Nanobody design against a Trm112p-like protein from Sar

This site on the Trm112p-like protein from Sar asks a binder to handle two kinds of chemistry side by side. Its helices present leucine, phenylalanine and methionine side chains, while nearby loops carry glutamates and arginines. A binder has to cover the nonpolar surface without stranding those charges away from water or a partner. All structures and outcomes described here are computed, and none comes from an experiment.

Target sequence: MRLLTHNLLMCNRKQCTGGFPLRIVLDTDIDKDAQSVEESEFRPEFIQHLLPKLDWEALYKTAQELNLSPGVPPSYSEEDKKDENFLRAVHDVVMDVHILEGKLVCPNCNREYPVSKGIPNMLLTNDEV

Starting nanobody (VHH, 118 residues): EVQLVESGGGLVQPGGSLRLSCAASDYLSNLFLIGWYRQAPGKGREFVAAILFNGITVYADSVKGRFTISRDNSKNTVYLQMNSLRAEDTAVYYCAADSMADPSAIYWGQGTQVTVSS

A model of the two together, with the target as the first chain:
């Protein structure tokens, strides 16, 4: 799961409102491949126009919790949107950081959504709908 | 390997409309992001529009309000509806898709020519 995907996911339960951001819990030991960096083509104009679709506070907090370096700044200006170094920093976080194994936990209702082989299972059971 | 095939390009007068299609050789549900880019002669490749796996759309400022990206999962096809076309929209339009399963994989089509001329 790309961190961009994480920034766009929220709790799917009908009775849960504001279940966002989902808490990332990595699977097991520190040395396990629960998280990876997979380099992809940098497309600065796409990143520039993606910025207003992101929840920036959630992205910043998530990057901090994952100990990403260099991560992203806590806020950005209109001038940053034209700065290729800033856009590359955003790209490296949202596009290239992947959660492979673990779970996403709703901060409101504690519903757990497994992540396996980089794919979050956001499906609800029949009794949850 | 996912193959992308663009179609729907052509010659159109200013103020006219075209609809571009990008047919994928795999299910759209296996693609994270599908977008349109364009390249005019002697210029770099420019972002036009993208649709994410969850249906969120992103547009370049130069096309916002004139172009609409959409998808039909049953046909494994993404569309770019281009309205109010201008001479500056003349370019080769490329479809690109990011894989859901292989994070480093980006697939590119071969492009379709759009010419806006009076």
């Amino acid at each position: 799961m790309r961190l961009l995907t994480h920034n766009l996911l929220m709790c799917n339960r009908k009775q849960c409102t504001g279940g966002f951001p989902l808490r990332i819990v990595l699977d097991t030991d520190i040395d396990k491949d629960a998280q990876s960096v997979e380099e992809s083509e940098f497309r600065p104009e796409f990143i520039q126009h993606l910025l207003p679709k992101l929840d920036w506070e959630a992205l910043y907090k998530t990057a901090q919790e994952l100990n990403l370096s260099p991560g992203v700044p806590p806020s950005y200006s209109e001038e940053d949107k034209k700065d290729e170094n800033f856009l590359r920093a955003v790209h490296d976080v949202v596009m290239d950081v992947h959660i492979l194994e673990g779970k996403l936990v709703c901060p409101n209702c504690n519903r757990e959504y497994p992540v396996s082989k980089g794919i979050p299972n956001m499906l609800l059971t029949n009794d949850e709908v | 390997e996912v193959q992308l095939v663009e179609s729907g390009g052509g010659l159109v007068q200013p103020g006219g409309s075209l609809r571009l299609s990008c047919a994928a050789s795999d299910y759209l549900s296996n693609l994270f992001l599908i977008g349109w880019y364009r390249q005019a002669p002697g210029k770099g490749r420019e972002f036009v529009a993208a649709i994410l796996f969850n249906g969120i759309t992103v547009y370049a400022d130069s096309v916002k309000g004139r172009f609409t990206i959409s998808r039909d999962n049953s046909k494994n096809t993404v569309y770019l509806q281009m309205n109010s076309l201008r001479a500056e929209d003349t370019a080769v339009y490329y479809c690109a898709a990011d894989s859901m399963a292989d994070p480093s994989a980006i697939y590119w089509g071969q492009g379709t020519q759009v010419t806006v001329s009076s």

Residues are numbered sequentially along each chain, not by an antibody convention. In the starting model, the binder's CDR1 and CDR2 lie against the target's helices, framework residues meet target Arg43, Glu45 and Phe46, and CDR3 reaches toward target Arg2, Glu38, Glu41, Arg43 and His98. Every edit is to the binder, and each variant is compared with the working design, the best one up to that point.

1. Ile106→Thr, in CDR3, scores about level with the starting design. The isoleucine rests against target Glu41, whereas the smaller, more polar threonine only grazes target Arg43. The packing on Glu41 appears to contribute little, and the starting sequence remains the working design.

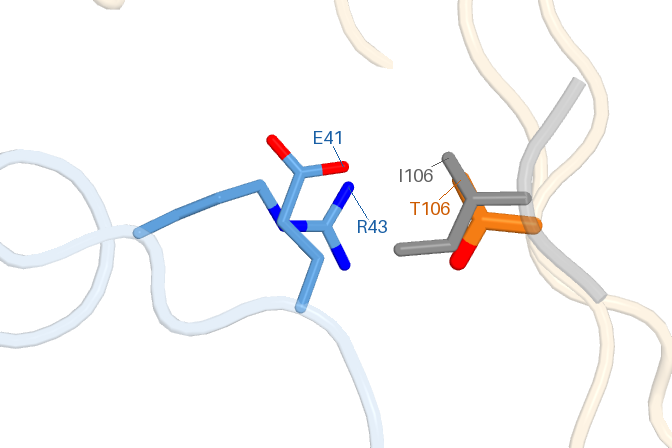
Ile106→Thr near target Glu41 and Arg43, with the old side chain in gray, the new one in orange and target residues in blue. The close-ups each come from a single predicted structure, whose polar contacts are dashed; a bond that most other predictions lack is treated as absent in the text.

2. Ala101→Ser, also in CDR3, leaves predicted affinity essentially unchanged. Alanine has no persistent contact with the target, and serine just brushes target Ile119. Elsewhere, a backbone hydrogen bond between binder Asp61 and target His49 disappears. The added hydroxyl gains no evident partner, and the edit is not kept.

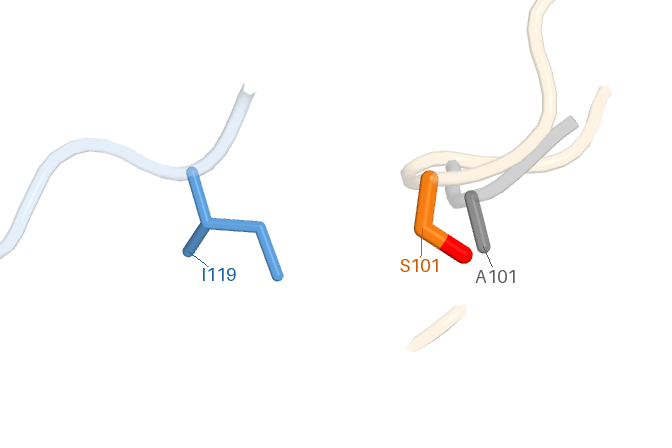
Ala101→Ser beside target Ile119.

3. Phe32→Leu, in CDR1, is favored by the calculation. Phenylalanine packs against target Arg2, Leu4 and Met95; leucine retains Arg2 and Leu4 but exchanges Met95 for Thr5. Other binder residues gain packing as well: Leu52 on target Leu8, Phe53 on Leu9 and Ala101 on Ile119. A smaller nonpolar side chain may let the surrounding loops settle more snugly onto the target. This variant becomes the working design.

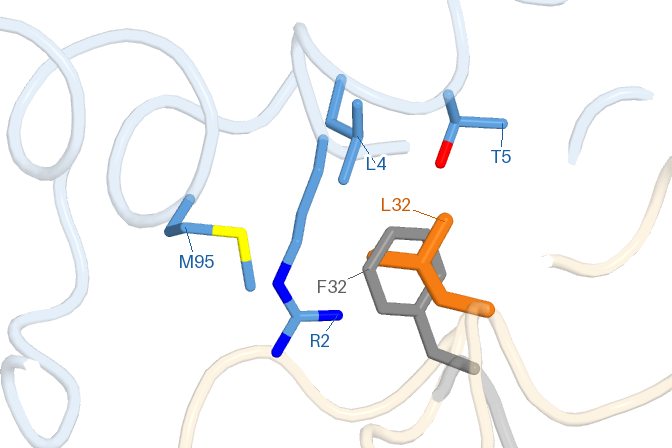
Phe32→Leu with target Arg2, Leu4, Thr5 and Met95.

4. Ala101→Ser, now on the Leu32 background, again makes no appreciable difference to the prediction. Here alanine packs on target Ile119, and serine loses that contact, while binder Phe47 gains a backbone hydrogen bond to target Glu45. The Ile119 contact seems dispensable, or its loss is offset. Ala101 stays.

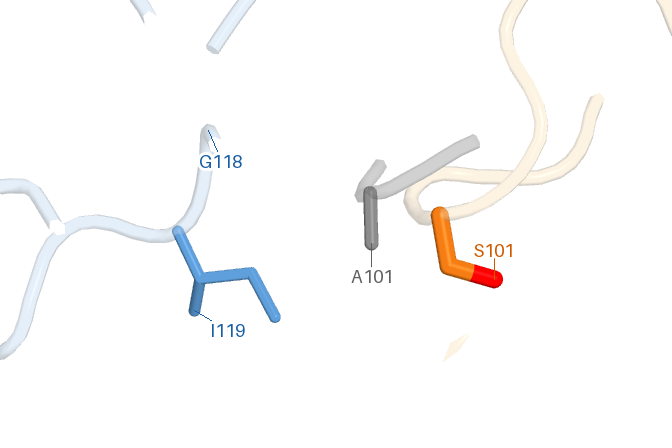
Ala101→Ser near target Gly118 and Ile119.

5. With Phe53→Leu, in CDR2, predicted affinity holds steady. The ring spans target Thr5, Leu8 and Leu9, while leucine covers only Leu8. Backbone hydrogen bonds appear from binder Phe47 to target Glu45 and from binder Thr57 to target Lys53, and binder Asp61 stops packing on target His49. An aromatic ring is apparently not essential when another sizable nonpolar group covers Leu8. The working design keeps Phe53.

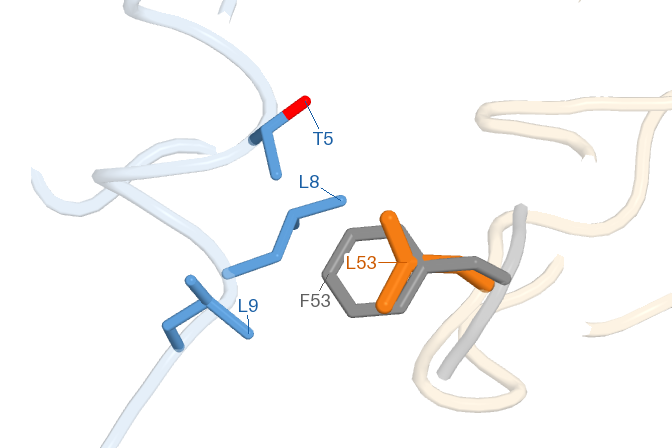
Phe53→Leu against target Thr5, Leu8 and Leu9.

6. Phe53→Ser scores below the working design. Of the Thr5, Leu8 and Leu9 patch that phenylalanine covers on the target, serine makes only glancing contact with Leu8. Binder Asp61 also loses its packing on target His49, but that happens with leucine too, with no net penalty. The likelier cause is that a short, polar side chain leaves the nonpolar patch uncovered. The edit is dropped.

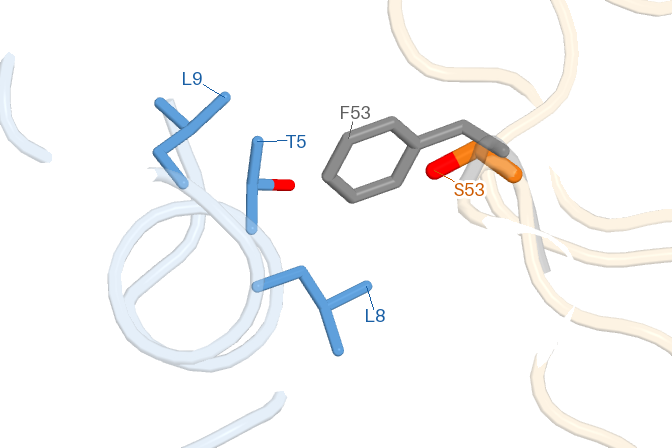
Phe53→Ser with target Thr5, Leu8 and Leu9.

7. Tyr59→His, in CDR2, is neither favored nor disfavored. Both rings make only marginal contact with target His49, which suggests that this position lies at the fringe of the interface. Binder Leu32 loses its packing on target Thr5 without an evident cost. Tyr59 is retained.

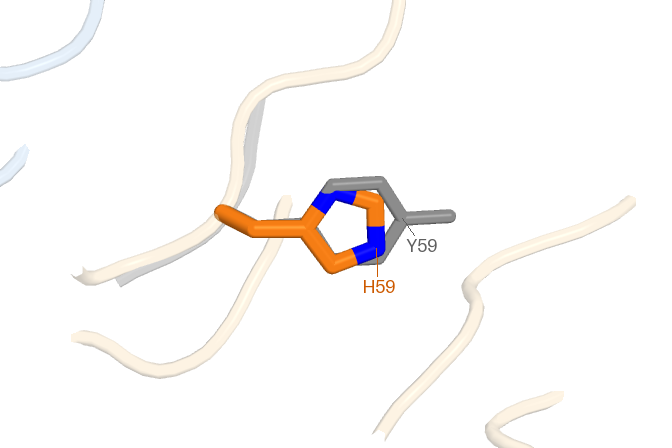
Close-up of Tyr59→His, with no target residue near enough to be drawn.

8. Tyr59→Phe also scores on a par with the working design. Removing the hydroxyl leaves the same faint contact with target His49. Together with the histidine variant, this suggests that the target is indifferent to the polarity of this ring. The working design is unchanged.

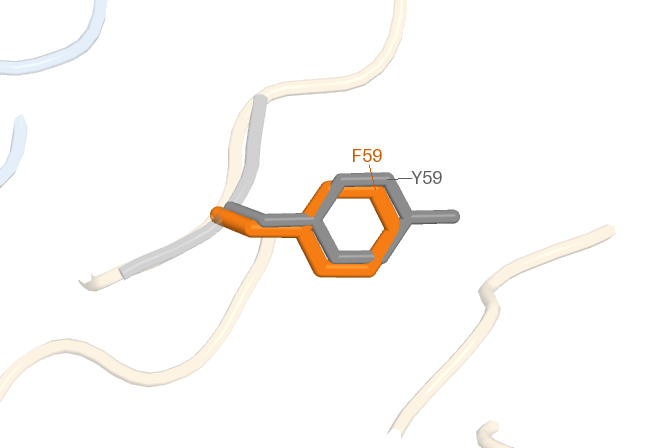
Close-up of Tyr59→Phe, with no target residue within drawing range.

9. For Phe53→Ala, predicted affinity is far lower. The ring's packing on target Thr5, Leu8 and Leu9 is gone, and the methyl group makes no lasting contact in its place. Since leucine is tolerated and both small residues are not, the position appears to need enough nonpolar bulk to cover Leu8. Serine's faint contact is too little to explain with confidence why alanine fares so much worse. Phe53 stays.

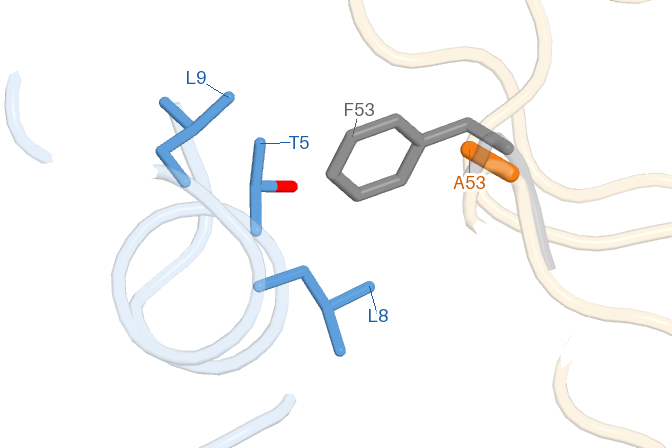
Phe53→Ala facing target Thr5, Leu8 and Leu9.

10. The calculation disfavors Leu33→Tyr, in CDR1. Leucine packs on target Phe46; tyrosine keeps that contact and adds both packing and a hydrogen bond to target Arg43. The added contacts do not explain the decline. One possibility is that the large ring crowds a region where binder Tyr37 and Asp98 already engage Arg43. The edit is not carried forward.

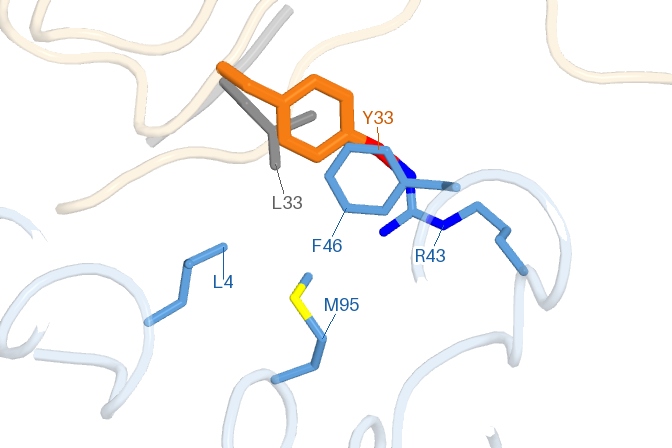
Leu33→Tyr among target Leu4, Arg43, Phe46 and Met95.

11. Val58→Arg, in CDR2, scores far below the working design. Valine sits against His49 and Leu50 on a target helix, but the arginine variant yields no reliable model of the complex, so its contacts cannot be described. A long, positively charged side chain plausibly fits poorly in this compact spot, especially with target Lys53 nearby. Val58 is kept.

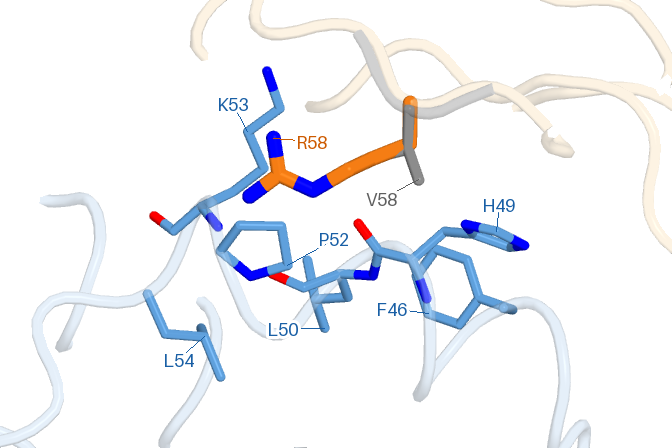
Val58→Arg laid onto the earlier design's pose, with target Phe46, His49, Leu50, Pro52, Lys53 and Leu54.

12. Ile106→Val brings no real change in predicted affinity. In the working design, isoleucine only skims target Glu41 and Arg43, and valine has no consistent contact. Binder Phe47 gains its backbone hydrogen bond to target Glu45, while binder Leu32 and Asp61 lose packing on target Thr5 and His49, respectively. As with threonine, shortening this side chain seems to matter little. Ile106 remains.

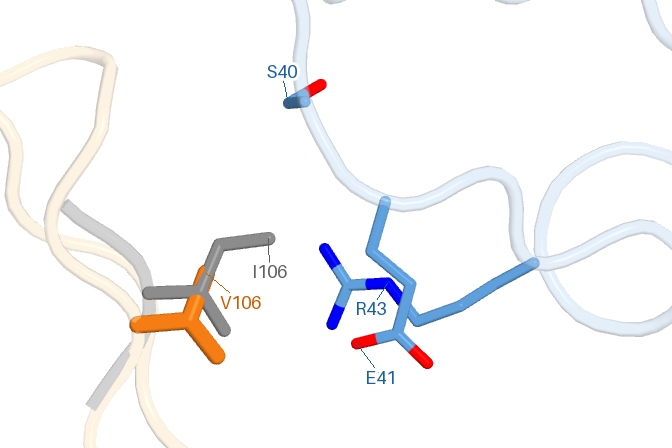
Ile106→Val near target Ser40, Glu41 and Arg43.

13. Ile56→Leu, in CDR2, ties roughly with the working design. Both isomers pack on target Lys53, and binder Leu52 picks up contact with target Leu4. Much of a lysine side chain is hydrocarbon, and either branching pattern apparently suits it. The edit is not adopted.

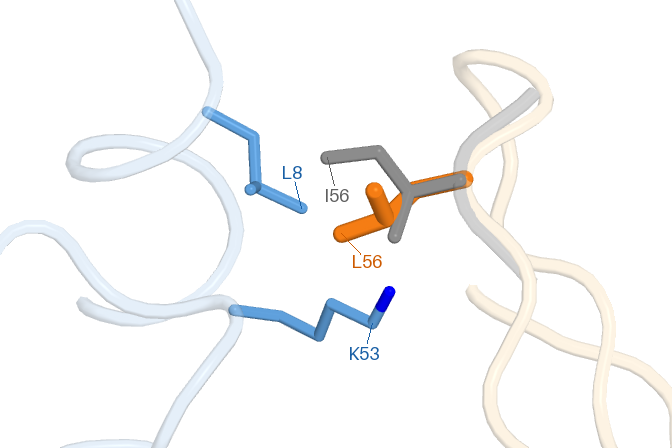
Ile56→Leu beside target Leu8 and Lys53.

14. Predicted affinity is higher with Leu33→Val. Valine packs on target Phe46 just as leucine does, so the contact changes lie elsewhere. Binder Phe47 gains a backbone hydrogen bond to target Glu45, binder Asp102 gains one to target Arg2, and binder Ile106 packs on target Arg43, while binder Asp61 loses its packing on target His49. The Phe47 bond also appears in neutral variants, so it is unlikely to be the whole explanation. Valine ranks above leucine and leucine above tyrosine, suggesting that less bulk here lets neighboring residues seat better. This variant becomes the working design.

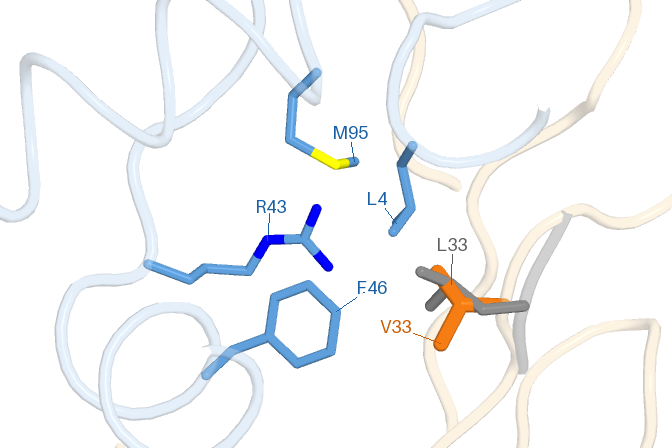
Leu33→Val among target Leu4, Arg43, Phe46 and Met95.

15. Leu32→Phe, which restores the original residue alongside Val33, lowers predicted affinity. The ring keeps leucine's contacts with target Arg2, Leu4 and Thr5 and adds Met95. However, binder Leu52 comes off target Leu8, binder Phe53 comes off target Leu9, and binder Asp102 loses its backbone hydrogen bond to target Arg2. The CDR2 losses mirror the gains in variant 3, supporting the idea that the ring holds neighboring residues away from the target. Leu32 stays.

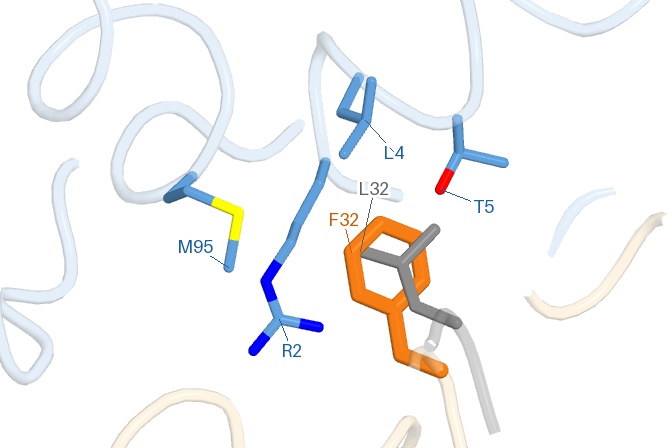
Leu32→Phe with target Arg2, Leu4, Thr5 and Met95.

16. Asp102→Arg, in CDR3, scores above the working design. Aspartate contributes a backbone hydrogen bond to target Arg2; arginine instead forms a salt bridge with target Glu38 and packs on His98 and Leu100. Binder Ser104 gains packing and a backbone hydrogen bond with Glu38, replacing contact from binder Pro103, which leaves both Glu38 and His98. Binder Leu32 also reaches target Met95. The benefit probably comes from pairing opposite charges while laying a long side chain across the adjacent surface. The edit is kept.

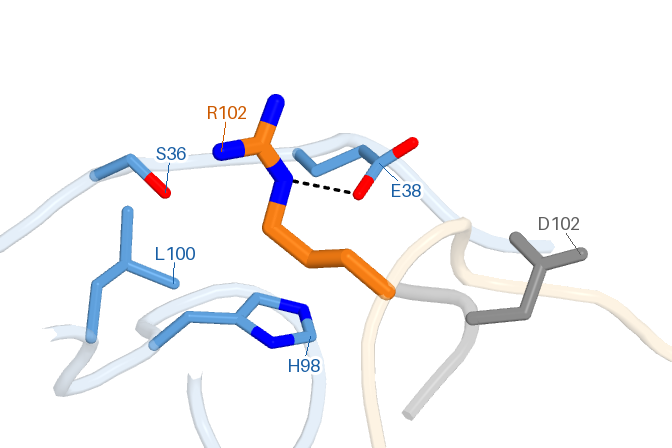
Asp102→Arg with target Ser36, Glu38, His98 and Leu100.

The best design overall is Phe32→Leu/Leu33→Val/Asp102→Arg. It scores far above the starting nanobody, and its interface is predicted with confidence.

Final sequence: EVQLVESGGGLVQPGGSLRLSCAASDYLSNLLVIGWYRQAPGKGREFVAAILFNGITVYADSVKGRFTISRDNSKNTVYLQMNSLRAEDTAVYYCAADSMARPSAIYWGQGTQVTVSS

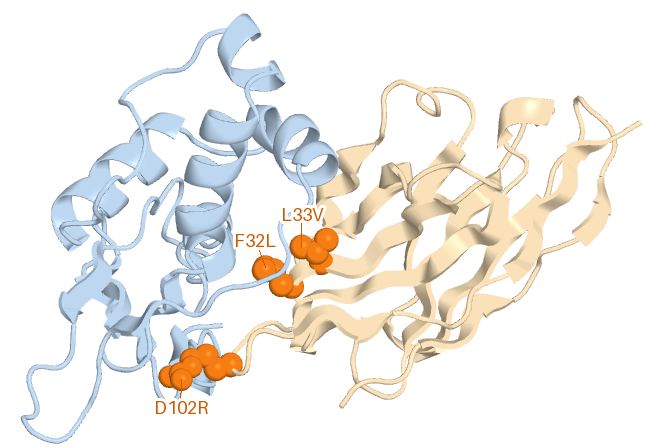
The whole final complex, with the target in pale blue, the binder in pale orange and side chains that differ from the start as orange spheres.

On the target's helices, the predictions favor nonpolar side chains matched to the available space. Binder position 32 does better with leucine than phenylalanine against target Arg2, Leu4, Thr5 and Met95, and position 33 does best with compact valine on target Phe46. Position 53 needs more bulk, with phenylalanine or leucine covering target Leu8. Valine suits position 58 against target His49 and Leu50, although arginine is the only alternative tried.

Among the charged loops, the predictions favor arginine at binder position 102, paired with target Glu38. The final model also retains binder Asp98 and Tyr37 on target Arg43, and binder Phe47 on target Glu45 and Phe46. These residues are never varied, so their importance is untested, as is the effect of the like charges on binder Glu46 and target Glu45. Binder positions 56, 59, 101 and 106 tolerate the modest substitutions tried.

The calculations argue against phenylalanine at binder position 32, tyrosine at 33, serine or alanine at 53, and arginine at 58. Extra contacts from a single side chain are not enough here: the favored residues appear to be those that fit their own patch and let the rest of the binder lie close.